Reading a nanobody interface on YciH

One leucine on a helix of the target sits at the centre of the starting interface, surrounded by side chains from the binder's loops. The target is the stress response translation initiation inhibitor YciH from a Thermoproteota archaeon, and the binder is a nanobody. All structures and outcomes here are computed predictions, with no laboratory measurement behind them.

Target sequence: MGGEFLNSGSEEDIFSIGEILESLDKEQRKIKIRSEKRKFGKDVTVIEGISEESAPEITKHLKSKLACGGTYKNGRIELQGAHKLAVKQILQSLGYPEENIILVD

Starting nanobody: EVQLVESGGGLVQTGGSLRLSCTASGSISSLDYVGWYRQVPGTQYELVAGILSSGKLLYEDSVKGRFTISRDNAKNTLYLQMNSLKPEDTGMYYCAGINLRINYISWGQGTQVTVSS

Modelled complex:
């Protein structure tokens, strides 16, 4: 029949298309997780590669699961504490492929 | 941009089988997602089955165990094998493909499936 650009709004007629697009986004994202030291020697876990659209929800979820403070700014999620491995496991449970999550350090 | 053409629909009795085909004008392997949707007129489109670029298969709960999605990249063709058909499977079946590089979804013209009781 034809086709259309995905930003046009006809996606509302196809109930599951938004879920498909979300799944595809997760499958194509390259995620980097690293540790940083801040003042007073405090550990921070930094996550790069999450889309700006998904980042607020992902940040809220990570803060809840890890019972830690955190924020999203400048294209990065920052979490208080050393959570690099735990974050990787949580992101995998949310649909991010292991092979696309890189622990940097 | 990829053209999709469905075929294989028809009239079949409850319990019967049909195989739908969707031929792509370009490389079907270049699509990030390919899938089958169906619609009864006046309703929303319903996902029937899909294949993500990762190879992950998706099925609507009502068709699991009865329908099988597959593709043949050499023939640029997507298939839907429909077994144990029920009257509620009646509808217009559409092939769809998503190309994320250009943010575009392609649709075929549809093929009618009618399952008589």
């Amino acid at each position: 029949m034809g086709g259309e650009f995905l930003n046009s709004g006809s996606e509302e007629d196809i109930f599951s298309i938004g879920e498909i697009l979300e799944s595809l986004d997760k499958e194509q994202r390259k995620i980097k997780i690293r540790s940083e030291k801040r003042k007073f020697g405090k550990d921070v876990t930094v996550i790069e590669g999450i889309s700006e659209e998904s980042a607020p929800e992902i940040t809220k979820h990570l803060k809840s699961k890890l019972a830690c403070g955190g924020t999203y700014k400048n294209g990065r999620i920052e979490l208080q504490g050393a959570h690099k491995l735990a974050v990787k496991q949580i992101l995998q449970s949310l649909g991010y492929p292991e092979e696309n999550i890189i622990l940097v350090d | 941009e990829v053209q999709l053409v469905e075929s294989g629909g028809g009239l079949v009795q409850t319990g019967g089988s049909l195989r739908l085909s969707c031929t792509a004008s370009g490389s079907i392997s270049s699509l990030d997602y390919v899938g089958w949707y169906r619609q009864v007129p006046g309703t929303q489109y319903e996902l029937v089955a899909g294949i993500l670029s990762s190879g992950k298969l998706l099925y609507e709960d009502s068709v699991k165990g009865r329908f099988t999605i597959s593709r043949d990249n050499a023939k640029n063709t997507l298939y839907l094998q429909m077994n144990s058909l029920k009257p509620e499977d009646t509808g217009m079946y559409y092939c769809a493909g998503i190309n994320l590089r250009i943010n575009y979804i392609s649709w075929g013209q549809g093929t009618q499936v009618t399952v008589s009781s």

Numbering runs sequentially along each chain and follows no antibody scheme. That leucine is the target's Leu24. Nearby, the binder's CDR3 and framework Trp107 pair backbone to backbone with the target's N-terminal strand, at Gly2, Glu4 and Leu6. Each step mutates the running best, initially the starting nanobody, and is compared with it.

1. What happens when CDR3 takes L100W, N103D and S106R? The trio is predicted to weaken binding. The binder's Leu100 lay against target Leu24, Asn103 hydrogen-bonded through its backbone to target Leu6, and Ser106 grazed the strand. Added bulk and charge may fit poorly, but the variant cannot be placed reliably enough to tell.

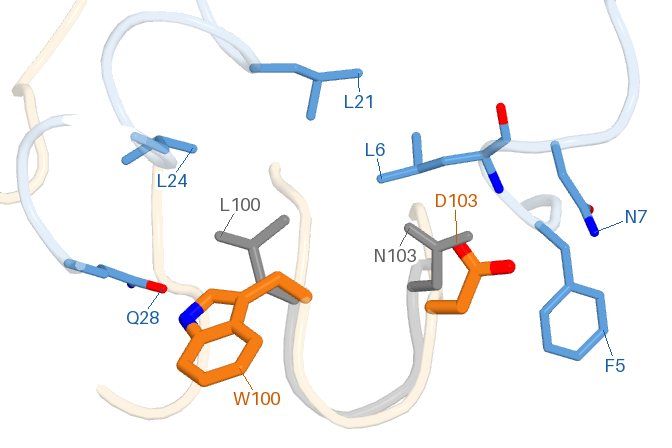
L100W and N103D, laid onto the earlier pose near target Leu6 and Leu24, with old side chains gray, new ones orange and target residues blue. Throughout, dashed lines are the polar contacts of just the one model drawn; some don't hold up in repeat predictions, and the text doesn't count them.

2. How does S54L in CDR2 fare? It is predicted to strengthen binding and becomes the running best. Serine hydrogen-bonded to target Glu27. Leucine bonds to it through the backbone and also rests against Glu27 and Pro97, while the binder's Ser53 gains hydrogen bonds to Glu27. The likely benefit is extra buried surface with polar contact retained.

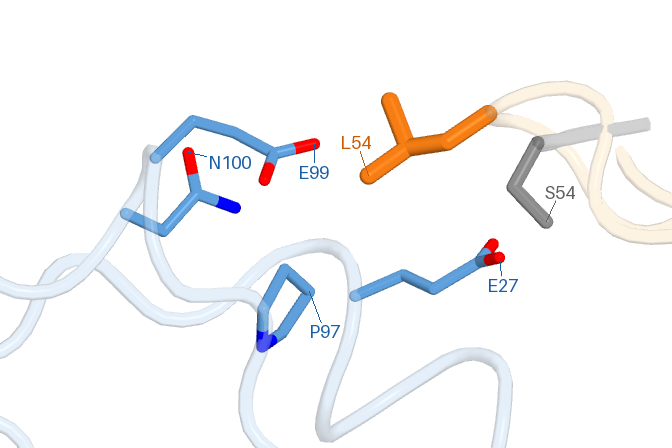
S54L beside target Glu27 and Pro97.

3. What of D32Q, L58Y and I105F, one in each CDR? Together they are predicted to be severely damaging. The binder's Asp32 and Leu58 only skimmed the target, whereas Ile105 touched target Glu4, Leu6 and Ile17. No dependable model emerges, so we cannot assign blame.

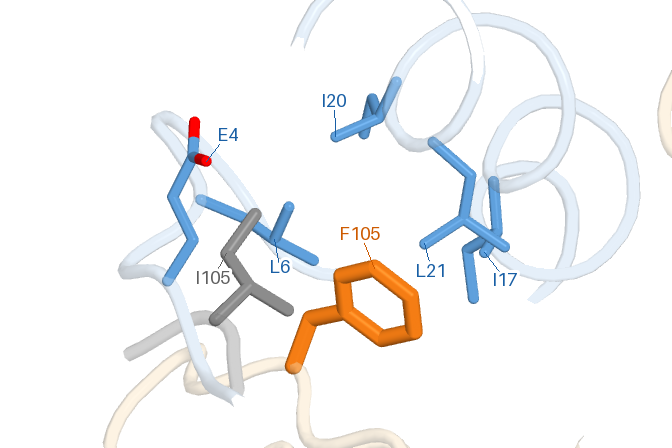
I105F near target Glu4, Leu6 and Ile17.

4. And L58Y alone? It underperforms in silico. The binder's Leu58 just brushed target Ile20, and the tyrosine's placement is uncertain. The larger ring may not suit this arrangement of CDR2, which could account for part of the previous loss.

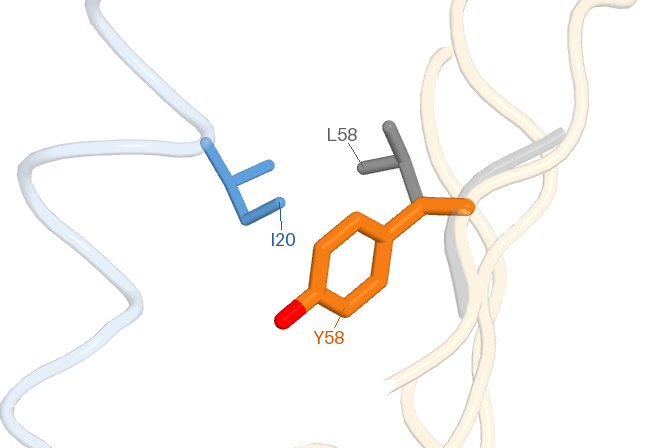
L58Y, laid onto the earlier pose near target Ile20.

5. How about S53T in CDR2, with Y104F and S106I in CDR3? This set is predicted to be deleterious. The binder's Ser53 bonded to target Glu27, and Tyr104 to the backbone of Gly3. Phenylalanine lacks tyrosine's hydroxyl, a possible cost, but the new contacts are unresolved.

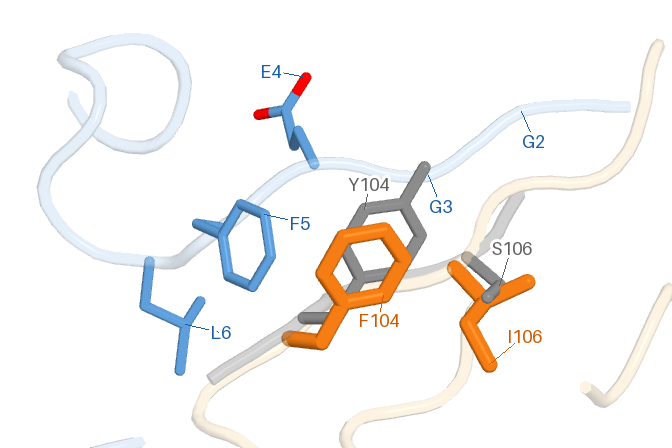
Y104F and S106I along target Gly2 to Leu6.

6. What follows from S53G, L54F and N103Y? They are predicted to destabilize the complex greatly. They alter the CDR2 pair holding target Glu27 and the CDR3 residue paired with target Leu6. Disturbing both patches may be too much, though no trustworthy structure shows how.

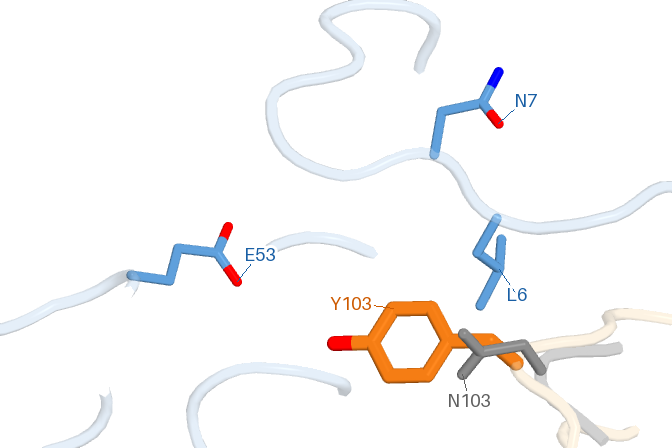
N103Y near target Leu6 and Asn7.

7. Does D32Q matter by itself? It is predicted to be neutral, and the running best stays. Like aspartate, glutamine only brushes target Leu24 and Gln28, so removing the charge seems to matter little. The binder's Ser53 gains a hydrogen bond to Gln28 without evident benefit.

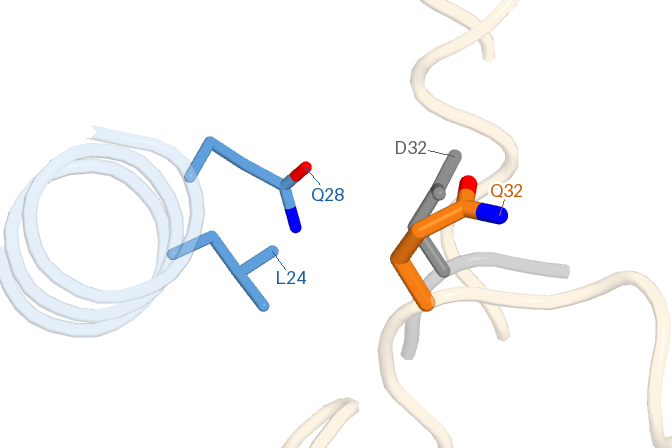
D32Q beside target Leu24 and Gln28.

8. Suppose we combine D32Q, S53G and I105F? The result outperforms in silico, and all three are carried forward. The binder's Gln32 stays peripheral, and Gly53 keeps the backbone bond to target Glu27. Phe105 preserves the pairing with target Glu4 and lies against Phe15 and Ile17, while framework Tyr37 and Tyr45 also reach Phe15. This aromatic cluster is a plausible cause, but I105F is not isolated.

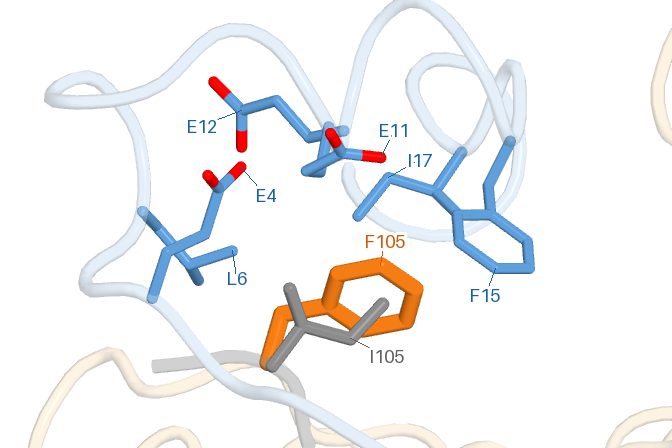
I105F near target Glu4, Phe15 and Ile17.

9. Where do L52I, L54A and L100A lead? They are predicted to weaken binding sharply. The binder's Leu52 and Leu100 both touched target Leu24, and Leu54 touched Glu27 and Pro97. Alanines offer less nonpolar surface and isoleucine branches differently, so packing probably suffers, although the modelled arrangement is unreliable.

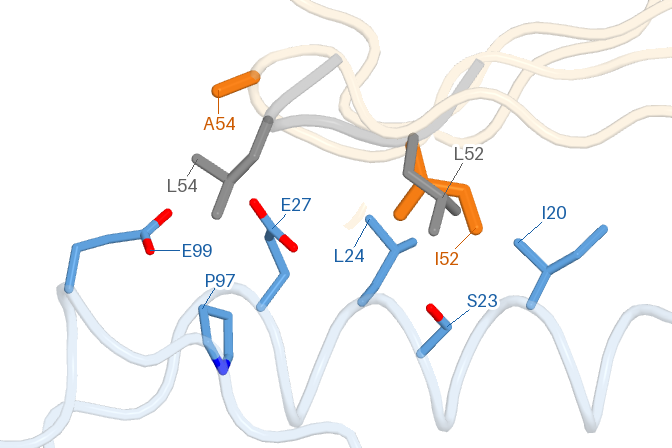
L52I and L54A near target Leu24, Glu27 and Pro97.

10. What do Y33I in CDR1 and L54T and L58Y in CDR2 do together? They are predicted to be highly advantageous and give the new running best. The binder shifts on the target. Its residue 33 leaves target Ile20 and Leu24 for Leu21 and Asp25, residue 54 leaves Glu27 and Pro97 for Arg29, and Tyr58 settles against Leu24. Framework Tyr37 trades target Phe15 for Ile14 and Ile17.

The smaller residue 33 may let the helix seat differently, giving the tyrosine that underperformed in step 4 a place to rest. A mutation's value can depend on its neighbours.

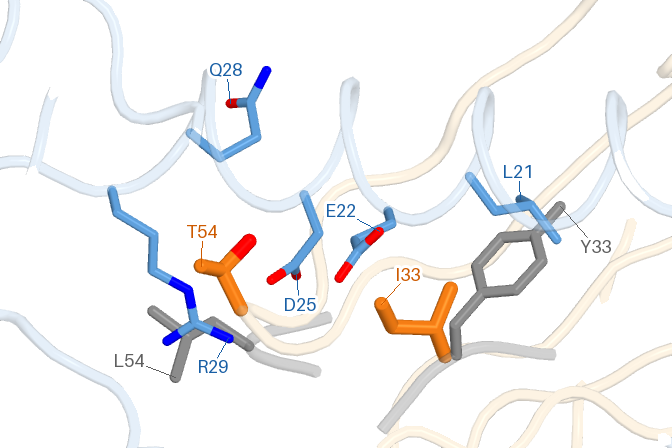
L54T and Y33I near target Leu21, Asp25 and Arg29, with the old binder laid onto the new pose.

11. What comes of G53S, N99T and R101P? The combination is predicted to be strongly deleterious. The binder's Gly53 made a backbone bond to target Asp25, Arg101 touched Glu53, and Asn99 had no lasting partner. Serine could crowd CDR2 and proline could distort CDR3, but the model is too uncertain to say.

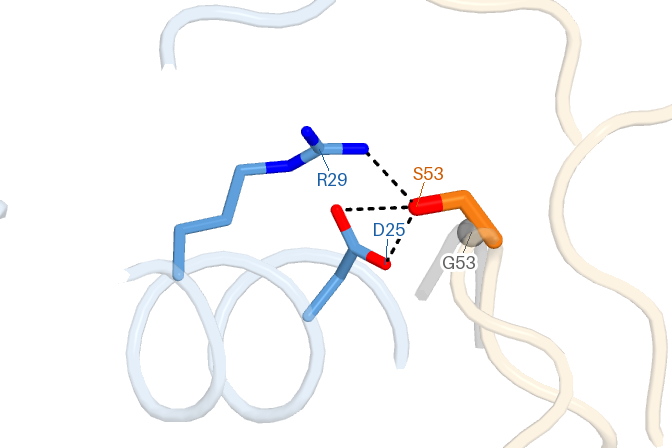
G53S near target Asp25 and Arg29.

12. How does the design respond to I33M, Y58Q and Y104F? It underperforms badly in silico, with no clear docking. The binder's contacts with target Leu21 and Leu24 now depend on more flexible side chains, and residue 104 loses the hydroxyl that probably bonded to Gly3. Any of these could contribute.

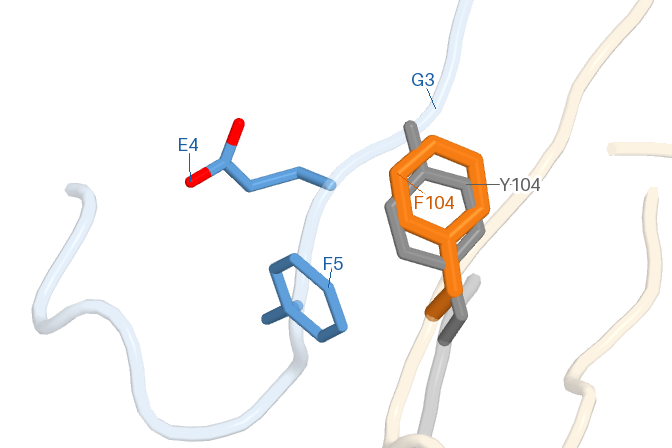
Y104F, laid onto the earlier pose beside target Gly3, Glu4 and Phe5.

13. What if we make only the reversion I33Y? It is predicted to destabilize the complex severely. Tyrosine touches target Ile20 instead of Leu21 and Asp25. The binder's Tyr37, Leu47 and Leu52 also lose their respective contacts with target Ile14, Ile17 and Asp25. This isolates residue 33 and suggests that the ring is too bulky for the shifted fit.

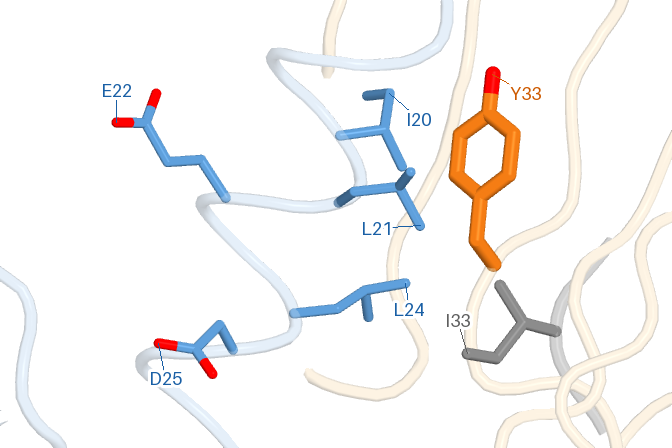
I33Y near target Ile20, Leu21 and Asp25.

14. What about L100F in CDR3? It is predicted to weaken binding. Leucine only skirted a largely polar patch, whereas phenylalanine presses against target Asp25, Ser51 and Glu53, and the binder's Ile98 loses target Leu21. The ring seems to gain poorly matched contacts at the expense of a nonpolar one.

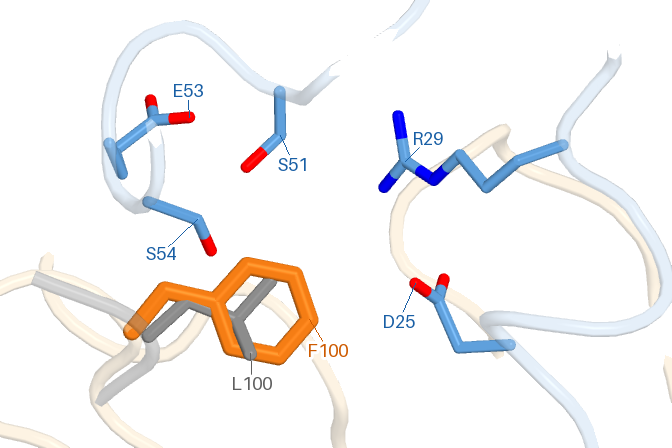
L100F near target Asp25, Ser51 and Glu53.

15. How does G53D in CDR2 play out? It is predicted to be very damaging. Aspartate keeps the backbone bond to target Asp25, adds a salt bridge to Arg29 and hydrogen-bonds to Ser51. The binder's Arg101 also gains a salt bridge to target Glu53. However, the new negative charge sits close to Asp25, and the binder's Thr54 loses Arg29. Repulsion and crowding probably outweigh the gains.

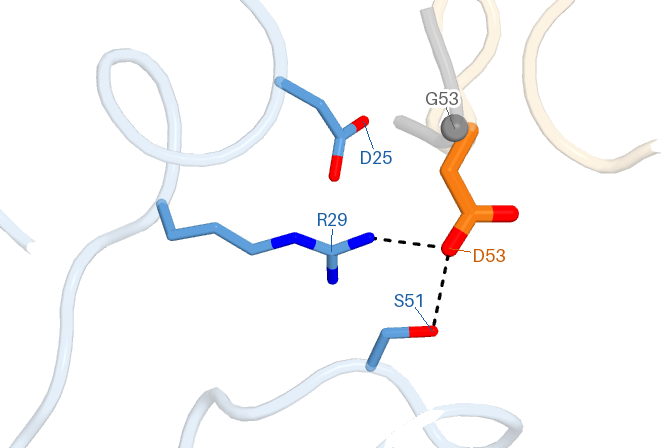
G53D among target Asp25, Arg29 and Ser51.

16. What does Y104G do to CDR3? A large loss of binding strength is predicted. Tyrosine bonded to target Gly3 and covered Gly3 through Phe5, while glycine holds no stable contact. The binder's Ile98 and Asn103 also let go of target Leu6, suggesting that the ring supports the neighbouring strand pairing.

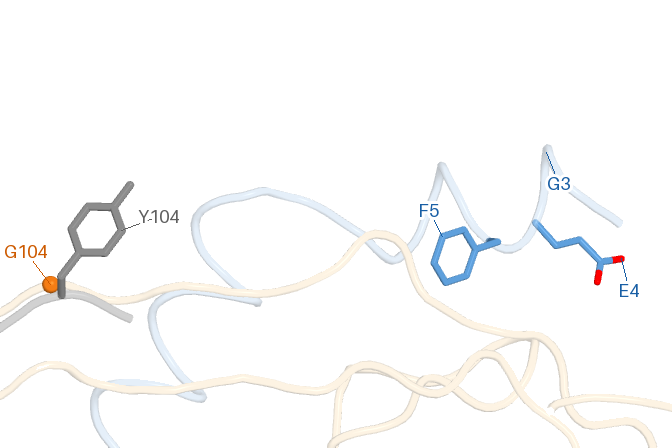
Y104G beside target Gly3, Glu4 and Phe5.

17. And I33Y with Y58W and Y104W? This variant underperforms heavily in silico and cannot be positioned with confidence. Larger rings replace side chains that met target Leu21, Leu24 and the strand. I33Y was very costly alone, so we learn little about either tryptophan.

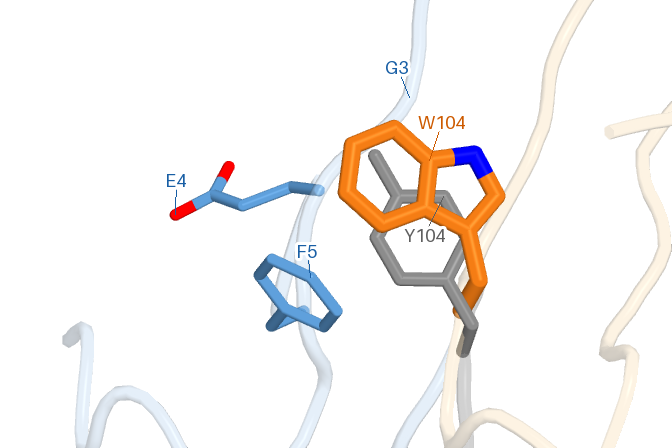
Y104W beside target Gly3, Glu4 and Phe5.

18. What happens with Q32H, I33N and T54Q? They are predicted to be highly deleterious. The original binder residues touched, in order, target Glu53, Leu21 with Asp25, and Arg29. Polar asparagine is probably a poor partner for Leu21, though the new geometry is undetermined.

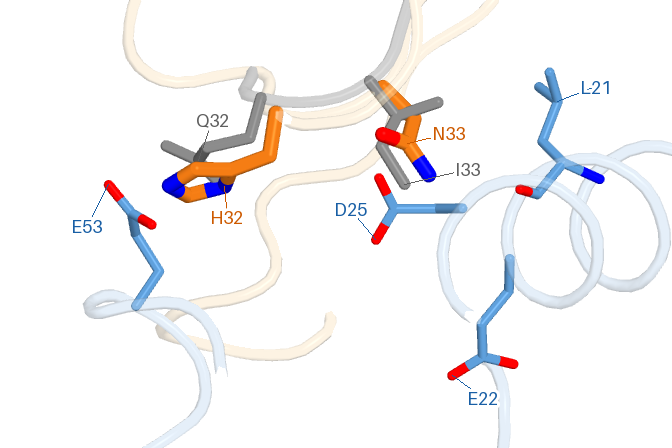
I33N and Q32H, laid onto the earlier pose near target Leu21, Asp25 and Glu53.

19. How do L52W, L100S and S106I fare? They are predicted to destabilize the complex substantially. The binder's Leu52 nestled against target Leu24, Asp25 and Gln28, while Leu100 and Ser106 made only glancing contact. Tryptophan may overfill the space at 52, but without a credible structure that remains a guess.

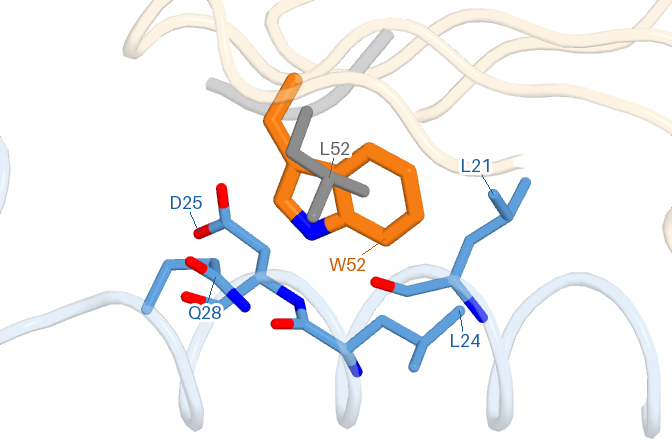
L52W, laid onto the earlier pose near target Leu24, Asp25 and Gln28.

The best design overall comes from step 10 and is predicted to bind far more strongly than the start. It carries D32Q, Y33I, S53G, S54T, L58Y and I105F, and its interface is modelled with confidence.

Final nanobody: EVQLVESGGGLVQTGGSLRLSCTASGSISSLQIVGWYRQVPGTQYELVAGILGTGKLYYEDSVKGRFTISRDNAKNTLYLQMNSLKPEDTGMYYCAGINLRINYFSWGQGTQVTVSS

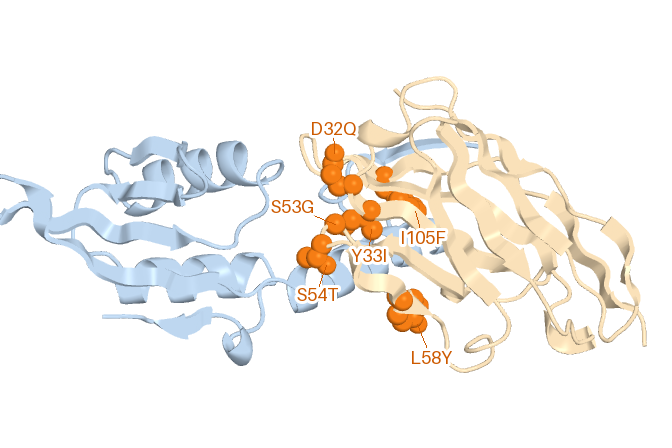
The whole final complex, with the target pale blue, the binder pale orange and side chains that differ from the start as orange spheres.

So what does this target want? The predictions favor backbone pairing of its N-terminal strand with binder residues 103, 105 and 107, supported by tyrosine at 104. They favor nonpolar and aromatic cover for target Ile14, Ile17 and Leu21, supplied by the binder's Tyr37, Tyr45, Leu47, Ile98 and Phe105. Further along, they favor compact, nonpolar Ile33 against target Leu21, Leu52 and Tyr58 against Leu24, and Gly53 and Thr54 beside Asp25 and Arg29. Several of these arrived in groups or were never varied alone, so their individual worth is uncertain.

In this final arrangement, the predictions disfavor tyrosine at binder position 33, a negative charge at 53, phenylalanine at 100 and removal of the ring at 104. Extra contacts, even salt bridges, can accompany weaker predicted binding when they bring like charges together or displace existing packing.